User: The target is transaldolase from unclassified Candidatus Pelagibacter.

Target sequence: MKIKKEIKLFADGLNINEFEDDFGIEIDGYTFNPSLFKKNGAKDYLEYSKKIIEKCKSKPVSLEVFADQEKEMIDQAIILDSLGSNVYVKIPITFTNKEYTIGVISKLVEKNIKLNITAIFTLDQINKILPIVNSTSSILSVFAGRIFDCGIDANKLMSEISVKVKETNCELLWASPRMPYDYINAIKTGSDIITMQGSQIKKLKLFGKSAEEYSLETVKQFYDDAKSSGYKI

Starting minibinder: DEVQAILNHIASTPQLIQQLTAELQAVDPGTPKGPRERRKLRAAIAQSQGKVKNLVAELPAAFRRQRARGGHRQ

Backbone model:
Amino acid sequence: MKIKKEIKLFADGLNINEFEDDFGIEIDGYTFNPSLFKKNGAKDYLEYSKKIIEKCKSKPVSLEVFADQEKEMIDQAIILDSLGSNVYVKIPITFTNKEYTIGVISKLVEKNIKLNITAIFTLDQINKILPIVNSTSSILSVFAGRIFDCGIDANKLMSEISVKVKETNCELLWASPRMPYDYINAIKTGSDIITMQGSQIKKLKLFGKSAEEYSLETVKQFYDDAKSSGYKI
Amino acid sequence: DEVQAILNHIASTPQLIQQLTAELQAVDPGTPKGPRERRKLRAAIAQSQGKVKNLVAELPAAFRRQRARGGHRQ
């Protein structure tokens, strides 16, 4: 293991067959959402959730509701929570009509359901939900990678959010990392958790690799690919 | 099965509380990050304890719902 763990590392959207992979680093938990279930070929949401929980072996697992009205969202959250004591129910910050899911979150906090508030992009969104969750061990998932995609300095924003979250009992999660180096960005900006796709986690093994060695390997790859393709000028 | 799911959840939560308590005891409160880590772990423990109370309180209603569904299977 070339990296000392300074942040909790979650695996995002693992396929069932990936749980046995050698990532080279301990996985502290797992995150999913409906889009990842669809991508992984899940046919039945609840049945697939049960399979996932078996593979997670009591580590934290975040499973997302997909209803778009308050009562139904609460009902789905109760069902997902019932699947195990290690389940965090993921609740999007808003409904599709842009209204905040504050009523849902407040009700679930009353029920002592562990929460992961997701799809957070802004400091204003954090400020809106913190009063409701600040005394709980809720996870707050901010989509740092998608913020970068918009041309905004997610490092600055995540640092600002971290200052506020550190005053609470909540944990800040860096979501949608675009590169393995976001592991370092998440640490430096004060996140408690980063969630990464399995392929990105495997690339953490490259940390500490000699630049000269990697340069040579890259040149060899270009040469081998050109040769095997039969290119001529 | 709703009742069995509640019972399984109740049965697994003491182990989670034990794990969190052990983590809490292992945190050095004298380090810069120690006080916050301990506060987060205490909140997680309290939430899990509250969850057990909620699950126990739901059992009578869950049993009544299960009996009603079982009766309709006849």
């Amino acid at each position: 293991m070339k990296i000392k763990k300074e942040i909790k590392l979650f695996a995002d959207g693992l396929n069932i067959n990936e749980f046995e992979d050698d990532f080279g680093i301990e996985i502290d938990g797992y995150t999913f959402n409906p889009s990842l279930f669809k991508k992984n070929g899940a046919k039945d949401y609840l049945e697939y959730s049960k399979k996932i929980i078996e593979k997670c072996k009591s580590k934290p697992v975040s499973l997302e509701v997909f209803a778009d009205q308050e009562k139904e969202m609460i009902d789905q959250a109760i069902i997902l929570d019932s699947l195990g004591s290690n389940v965090y129910v993921k609740i999007p910050i808003t409904f599709t009509n842009k209204e905040y899911t504050i009523g849902v979150i407040s009700k679930l906090v009353e029920k002592n359901i562990k929460l992961n508030i997701t799809a957070i992009f802004t400091l204003d969104q954090i400020n809106k939900i913190l009063p409701i969750v600040n005394s709980t061990s809720s996870i707050l998932s901010v989509f740092a990678g998608r913020i970068f995609d918009c041309g905004i300095d997610a490092n600055k924003l995540m640092s600002e959010i971290s200052v506020k979250v550190k005053e609470t009992n909540c944990e800040l999660l860096w979501a949608s990392p675009r590169m393995p180096y976001d592991y370092i960005n998440a640490i430096k900006t004060g996140s408690d958790i980063i969630t990464m796709q399995g392929s990105q986690i495997k690339k953490l093994k490259l940390f500490g690799k000699s630049a000269e060695e990697y340069s040579l390997e890259t040149v060899k790859q270009f040469y081998d690919d050109a040769k095997s393709s039969g290119y001529k000028i | 099965d709703e009742v069995q799911a509640i019972l399984n959840h109740i049965a697994s939560t003491p182990q989670l509380i034990q794990q969190l308590t052990a983590e809490l005891q292992a945190v050095d409160p004298g380090t810069p990050k120690g006080p916050r880590e301990r506060r987060k772990l205490r909140a997680a423990i309290a939430q899990s304890q509250g969850k057990v109370k909620n699950l126990v309180a739901e059992l009578p209603a869950a049993f009544r719902r299960q009996r009603a569904r079982g009766g309709h299977r006849q």

Advisor: All structures and outcomes here are predictions, with no binding measurements behind them.

User: What happens with Lys33Tyr and Asn54Gln in the binder's second helix?

Advisor: Lys33 has no stable contact, while Asn54 hydrogen-bonds to the backbone of target Lys111. The candidate ranks lower than the starting design. Tyr33 finds no partner, and Gln54 engages target Glu110, Lys111 and Asn112. Binder Arg39 stops resting against target Asn169, which may offset those gains.

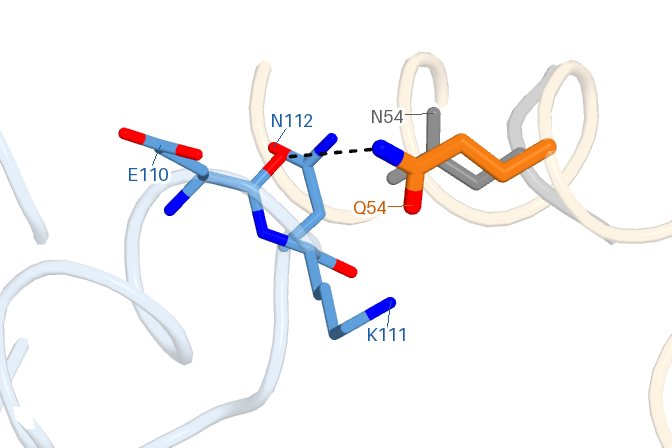
Asn54Gln near target Glu110, Lys111 and Asn112, with the old side chain gray, the new one orange and target residues blue. Dashes in these pictures mark polar contacts in a single prediction; the text counts only contacts that most of the models share.

User: What about Lys33Tyr with Glu37Arg and Ser48Asp?

Advisor: Neither Lys33 nor Ser48 holds a contact, and Glu37 sits near the like-charged target Asp192. This combination ranks higher and becomes the baseline. Asp48 forms a salt bridge with target Lys114, while Tyr33 and Arg37 stay free. The bridge and the relief of repulsion may both help.

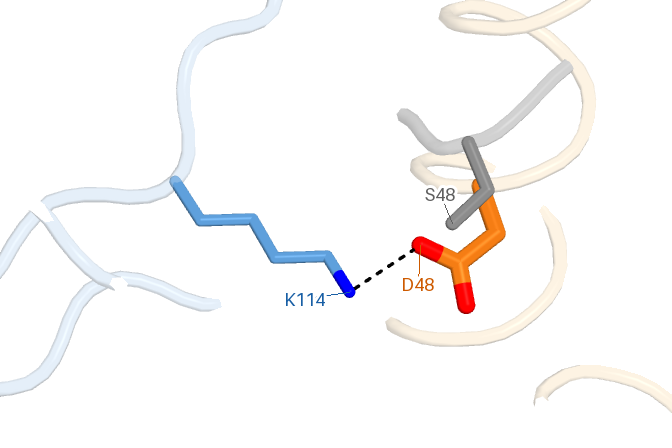
Ser48Asp beside target Lys114.

User: And Lys40Leu with Asn54Gln?

Advisor: Lys40, in the second helix, lies against target Asn169, bonds to the Cys170 backbone and pairs with Asp192. Asn54 now only grazes the target. The pair ranks higher, so both substitutions carry forward. Leu40 keeps the Asn169 contact, Gln54 bonds to the backbone of target Lys111, and binder Arg36 gains backbone bonds to target Lys166 and Cys170. Removing a neighboring positive charge may let Arg36 settle.

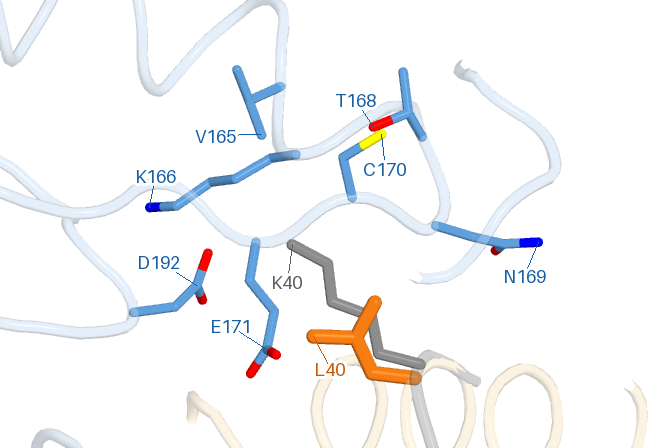
Lys40Leu with target Asn169, Cys170 and Asp192.

User: How do Ser12Leu and Arg36Met fare?

Advisor: Ser12, in the first helix, hydrogen-bonds to target Ser85. Arg36 bonds to the backbones of target Lys166, Thr168 and Cys170 and forms a salt bridge with Asp192. The candidate ranks far lower, with no reliable placement on the target. Neither nonpolar replacement can supply those bonds, a likely cause.

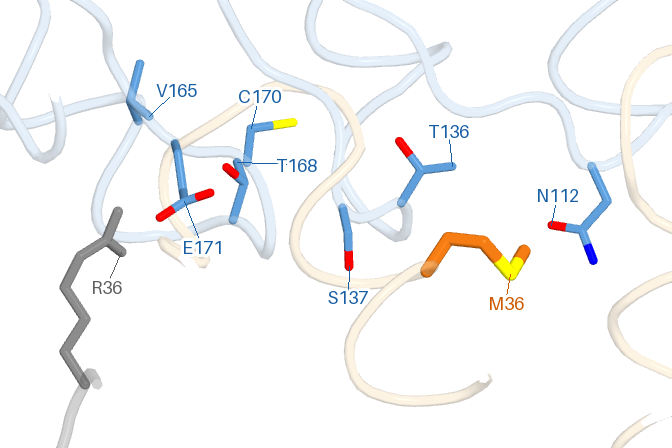
Arg36Met overlaid on the baseline pose, with target Thr168, Cys170 and Glu171.

User: What about Arg36Gln and Gln47Lys?

Advisor: Arg36 holds that same network, and Gln47 bonds to the backbone of target Ser137. This ranks far lower, and no convincing complex emerges. Glutamine is polar but lacks arginine's reach and charge, while Lys47 might be repelled by target Lys114.

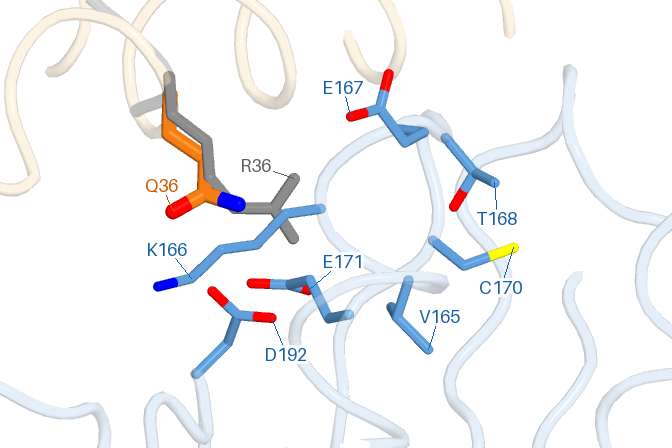
Arg36Gln overlaid on the baseline pose, near target Lys166, Cys170 and Asp192.

User: What do Thr13Ser and Gln54Ser do?

Advisor: Thr13 brushes target Ser85, while Gln54 leans on target Lys111 and bonds to its backbone. Together the substitutions rank lower. Ser13 remains marginal, and Ser54 loses contact, probably because it is too short. Binder Asp48 also loses its salt bridge, though the first helix gains bonds to target Asp81 and Ser85.

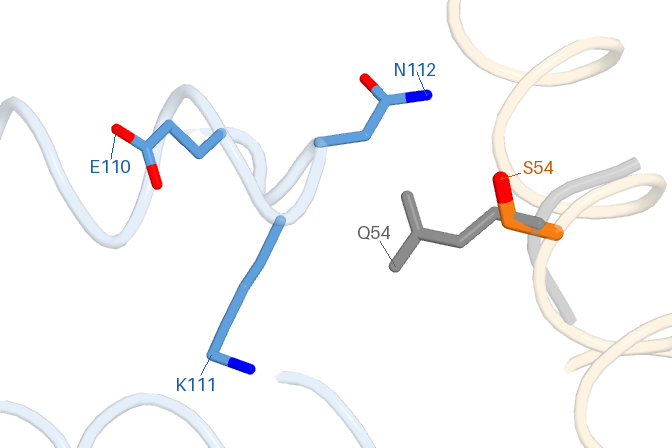
Gln54Ser beside target Glu110, Lys111 and Asn112.

User: And Arg39Glu with Gly50Tyr?

Advisor: Arg39 hydrogen-bonds to target Asn169 and the backbones of Lys166 and Thr168, while Gly50 skims target Asn112. The result ranks far lower. Glu39 holds no contact, Tyr50 adds little, and binder Gln54 lets go of target Lys111. Glutamate cannot donate hydrogen bonds to backbone carbonyls as arginine does, which plausibly contributes.

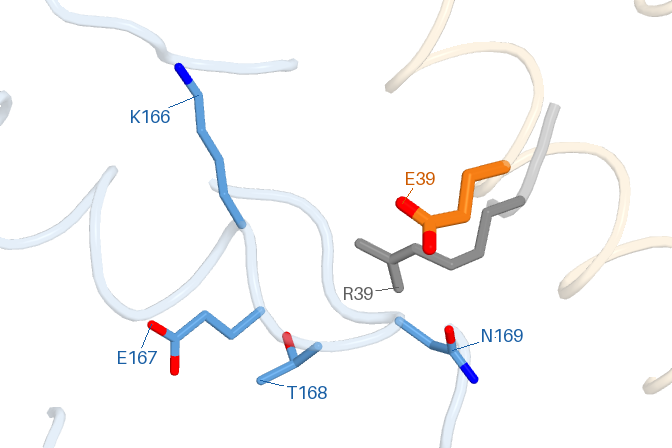
Arg39Glu with target Lys166, Thr168 and Asn169.

User: Suppose Arg39Lys, Leu40Phe and Asp48Glu come together?

Advisor: Arg39 bonds around target Asn169, Leu40 rests against that residue, and Asp48 pairs with target Lys114. The candidate ranks far lower and has no dependable pose. Every charge is preserved, so side-chain shape and length probably matter, but no single substitution can be blamed.

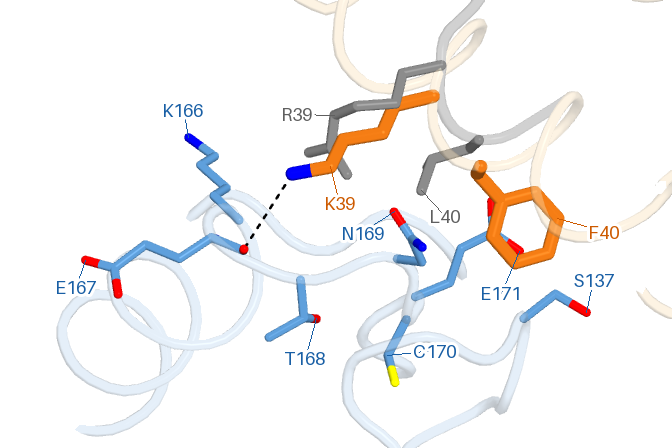
Leu40Phe and Arg39Lys near target Lys166, Asn169 and Glu171.

User: How about Tyr33Phe and Arg36Phe?

Advisor: Tyr33 has no lasting partner, whereas Arg36 links the target backbone and Asp192. This pair ranks far lower, leaving the binder's position uncertain. An aromatic ring offers neither arginine's charge nor its hydrogen-bond donors, making position 36 the likelier cause.

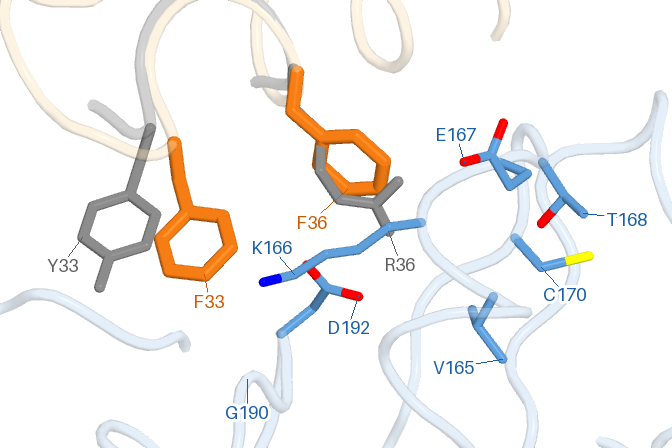
Arg36Phe and Tyr33Phe overlaid on the baseline pose, with target Lys166, Cys170 and Asp192.

User: What follows from Ser12Ala and Arg39Glu?

Advisor: Ser12 bonds to target Ser85, and Arg39 to target Lys166, Thr168 and Asn169. Against the baseline, the candidate ranks far lower. Ala12 only grazes Ser85, and Glu39 is disengaged. Lost hydrogen bonds on both helices probably outweigh a new contact between binder Leu40 and target Glu171.

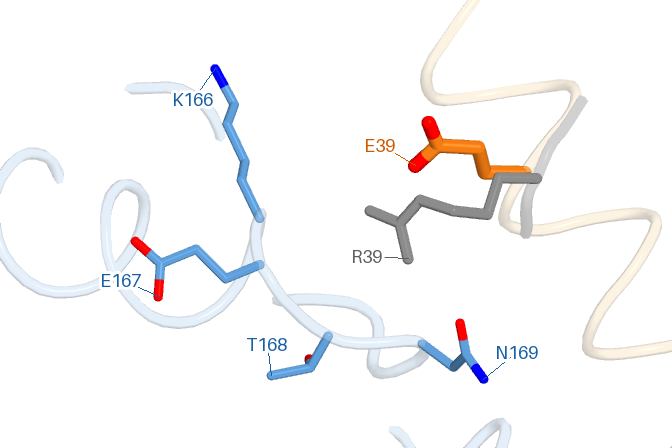
Arg39Glu beside target Lys166 through Asn169.

User: And Ala5Ser, Arg36Leu and Asp48Ala?

Advisor: Ala5 lightly touches target Ser82, while Arg36 and Asp48 form salt bridges with target Asp192 and Lys114, respectively. The trio ranks far lower, without a trustworthy docking arrangement. Removing both charged partners, along with Arg36's backbone bonds, is a reasonable explanation.

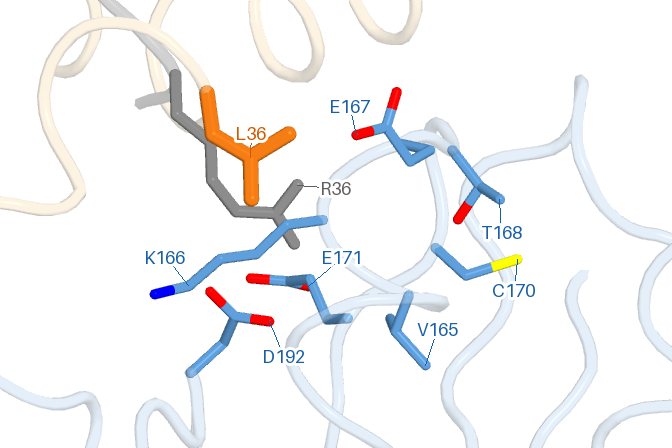
Arg36Leu overlaid on the baseline pose, near target Lys166, Cys170 and Asp192.

User: What about Arg36Val with Ala44Pro?

Advisor: Arg36 has its usual partners, and the backbone of Ala44 hydrogen-bonds to target Ser137. The design ranks far lower, and its placement is unresolved. Valine cannot reproduce arginine's bonds, and proline may distort the second helix.

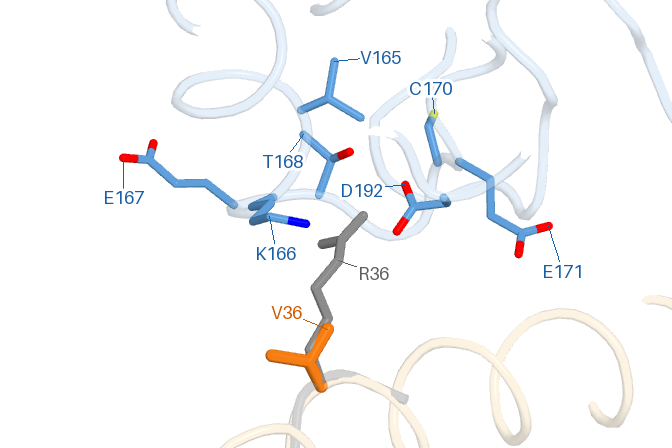
Arg36Val with target Lys166, Thr168, Cys170 and Asp192.

User: How do Gln19Glu, Leu40Asn and Gly50Ala compare?

Advisor: Gln19 bonds to target Ser58, Leu40 lies against target Asn169, and Gly50 hardly reaches target Asn112. The ranking is about the same, so the baseline stays. Glu19 keeps its bond and Ala50 remains peripheral. Asn40 instead touches target Glu171 and bonds to Asp192, while binder Tyr33 meets target Glu6. These contacts may compensate for the one lost.

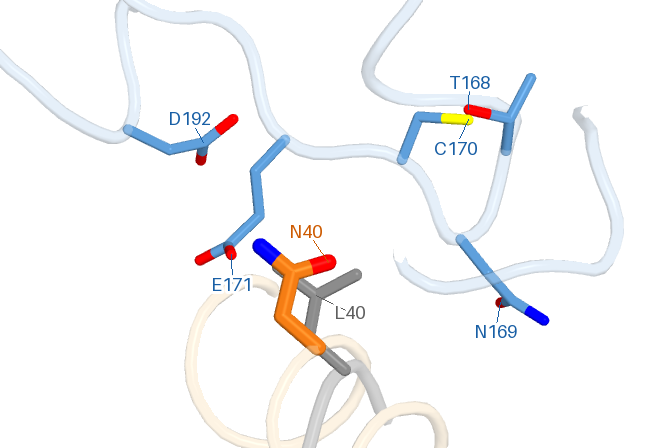
Leu40Asn among target Asn169, Glu171 and Asp192.

User: And Gln19His with Gln47Tyr?

Advisor: Gln19 bonds to target Ser58, and Gln47 to the backbone of target Ser137. This candidate ranks roughly level and is not kept. His19 loses contact, as does binder Ala44 with Ser137, while Tyr47 nestles against target Asn112, Lys114, Thr136 and Ser137. Broader packing may balance the missing hydrogen bonds.

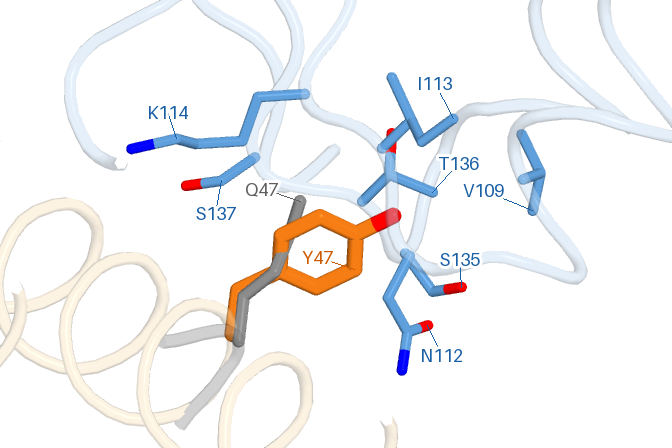
Gln47Tyr with target Asn112, Lys114, Thr136 and Ser137.

User: What happens with Arg37Lys and Phe63Arg?

Advisor: Arg37 just brushes target Lys8, and Phe63, farther along the second helix, has no stable contact. The pair ranks higher and becomes the baseline. Neither new residue engages the target consistently, so the contacts do not explain the gain.

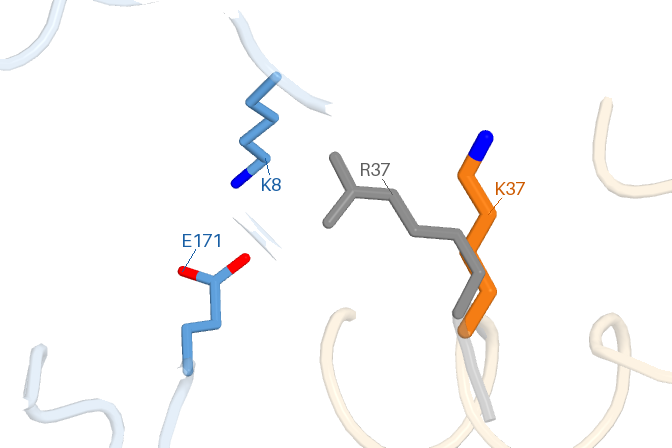
Arg37Lys with target Lys8 and Glu171.

User: How about Ala5Leu and Arg36Val?

Advisor: Ala5 grazes target Ser82, and Arg36 bonds to target Asp192 and the backbones of Lys166 and Cys170. The candidate ranks lower. Leu5 now presses against Ser82, but Val36 has no partner, and binder Arg39 loses its bond to target Asn169. The added packing apparently cannot replace the polar network.

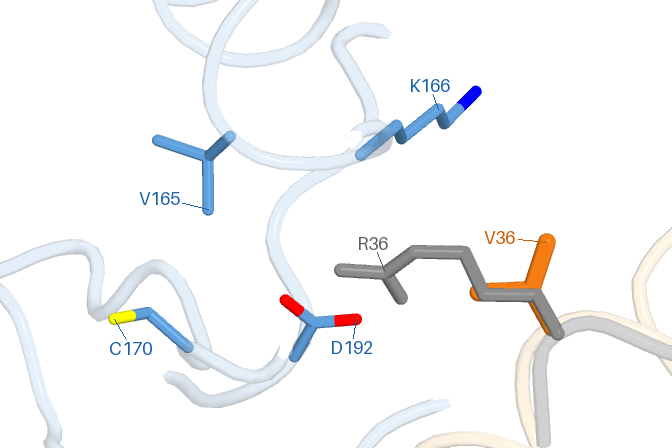
Arg36Val near target Val165, Lys166, Cys170 and Asp192.

User: Which design is best overall?

Advisor: It carries Lys33Tyr, Glu37Lys, Lys40Leu, Ser48Asp, Asn54Gln and Phe63Arg. It ranks far higher than the start, and its interface is predicted with confidence.

Final sequence: DEVQAILNHIASTPQLIQQLTAELQAVDPGTPYGPRKRRLLRAAIAQDQGKVKQLVAELPAARRRQRARGGHRQ

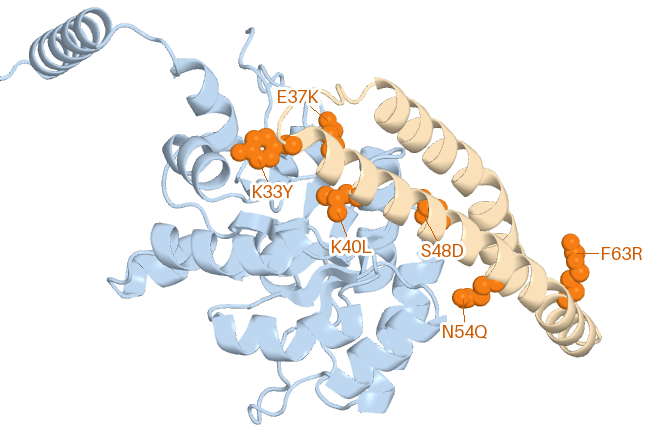
The whole final complex, with the target pale blue, the binder pale orange and side chains that differ from the start as orange spheres.

User: What does this target want from a binder?

Advisor: The predictions favor arginine at binder positions 36 and 39, donating hydrogen bonds to the target backbone between Lys166 and Cys170, with Arg36 also pairing with target Asp192. Every candidate replacing either ranks lower, usually far lower, although each carries other substitutions too.

Along the same helix, they favor an uncharged residue such as leucine or asparagine at 40, aspartate at 48 facing target Lys114, and glutamine's reach at 54 toward target Lys111, though Gln54 appears in both a higher and a lower candidate. Position 47 seems to accept glutamine or tyrosine. Binder Lys51 pairs with target Asp81, and the first helix meets target Ser85 through His9, Leu16 and the hydroxyl-bearing Ser12. Of these, only Ser12 is varied, and never alone.

The predictions argue against shortening either key arginine, placing an acid at 39 or at 37 near target Asp192, and putting proline within the second helix.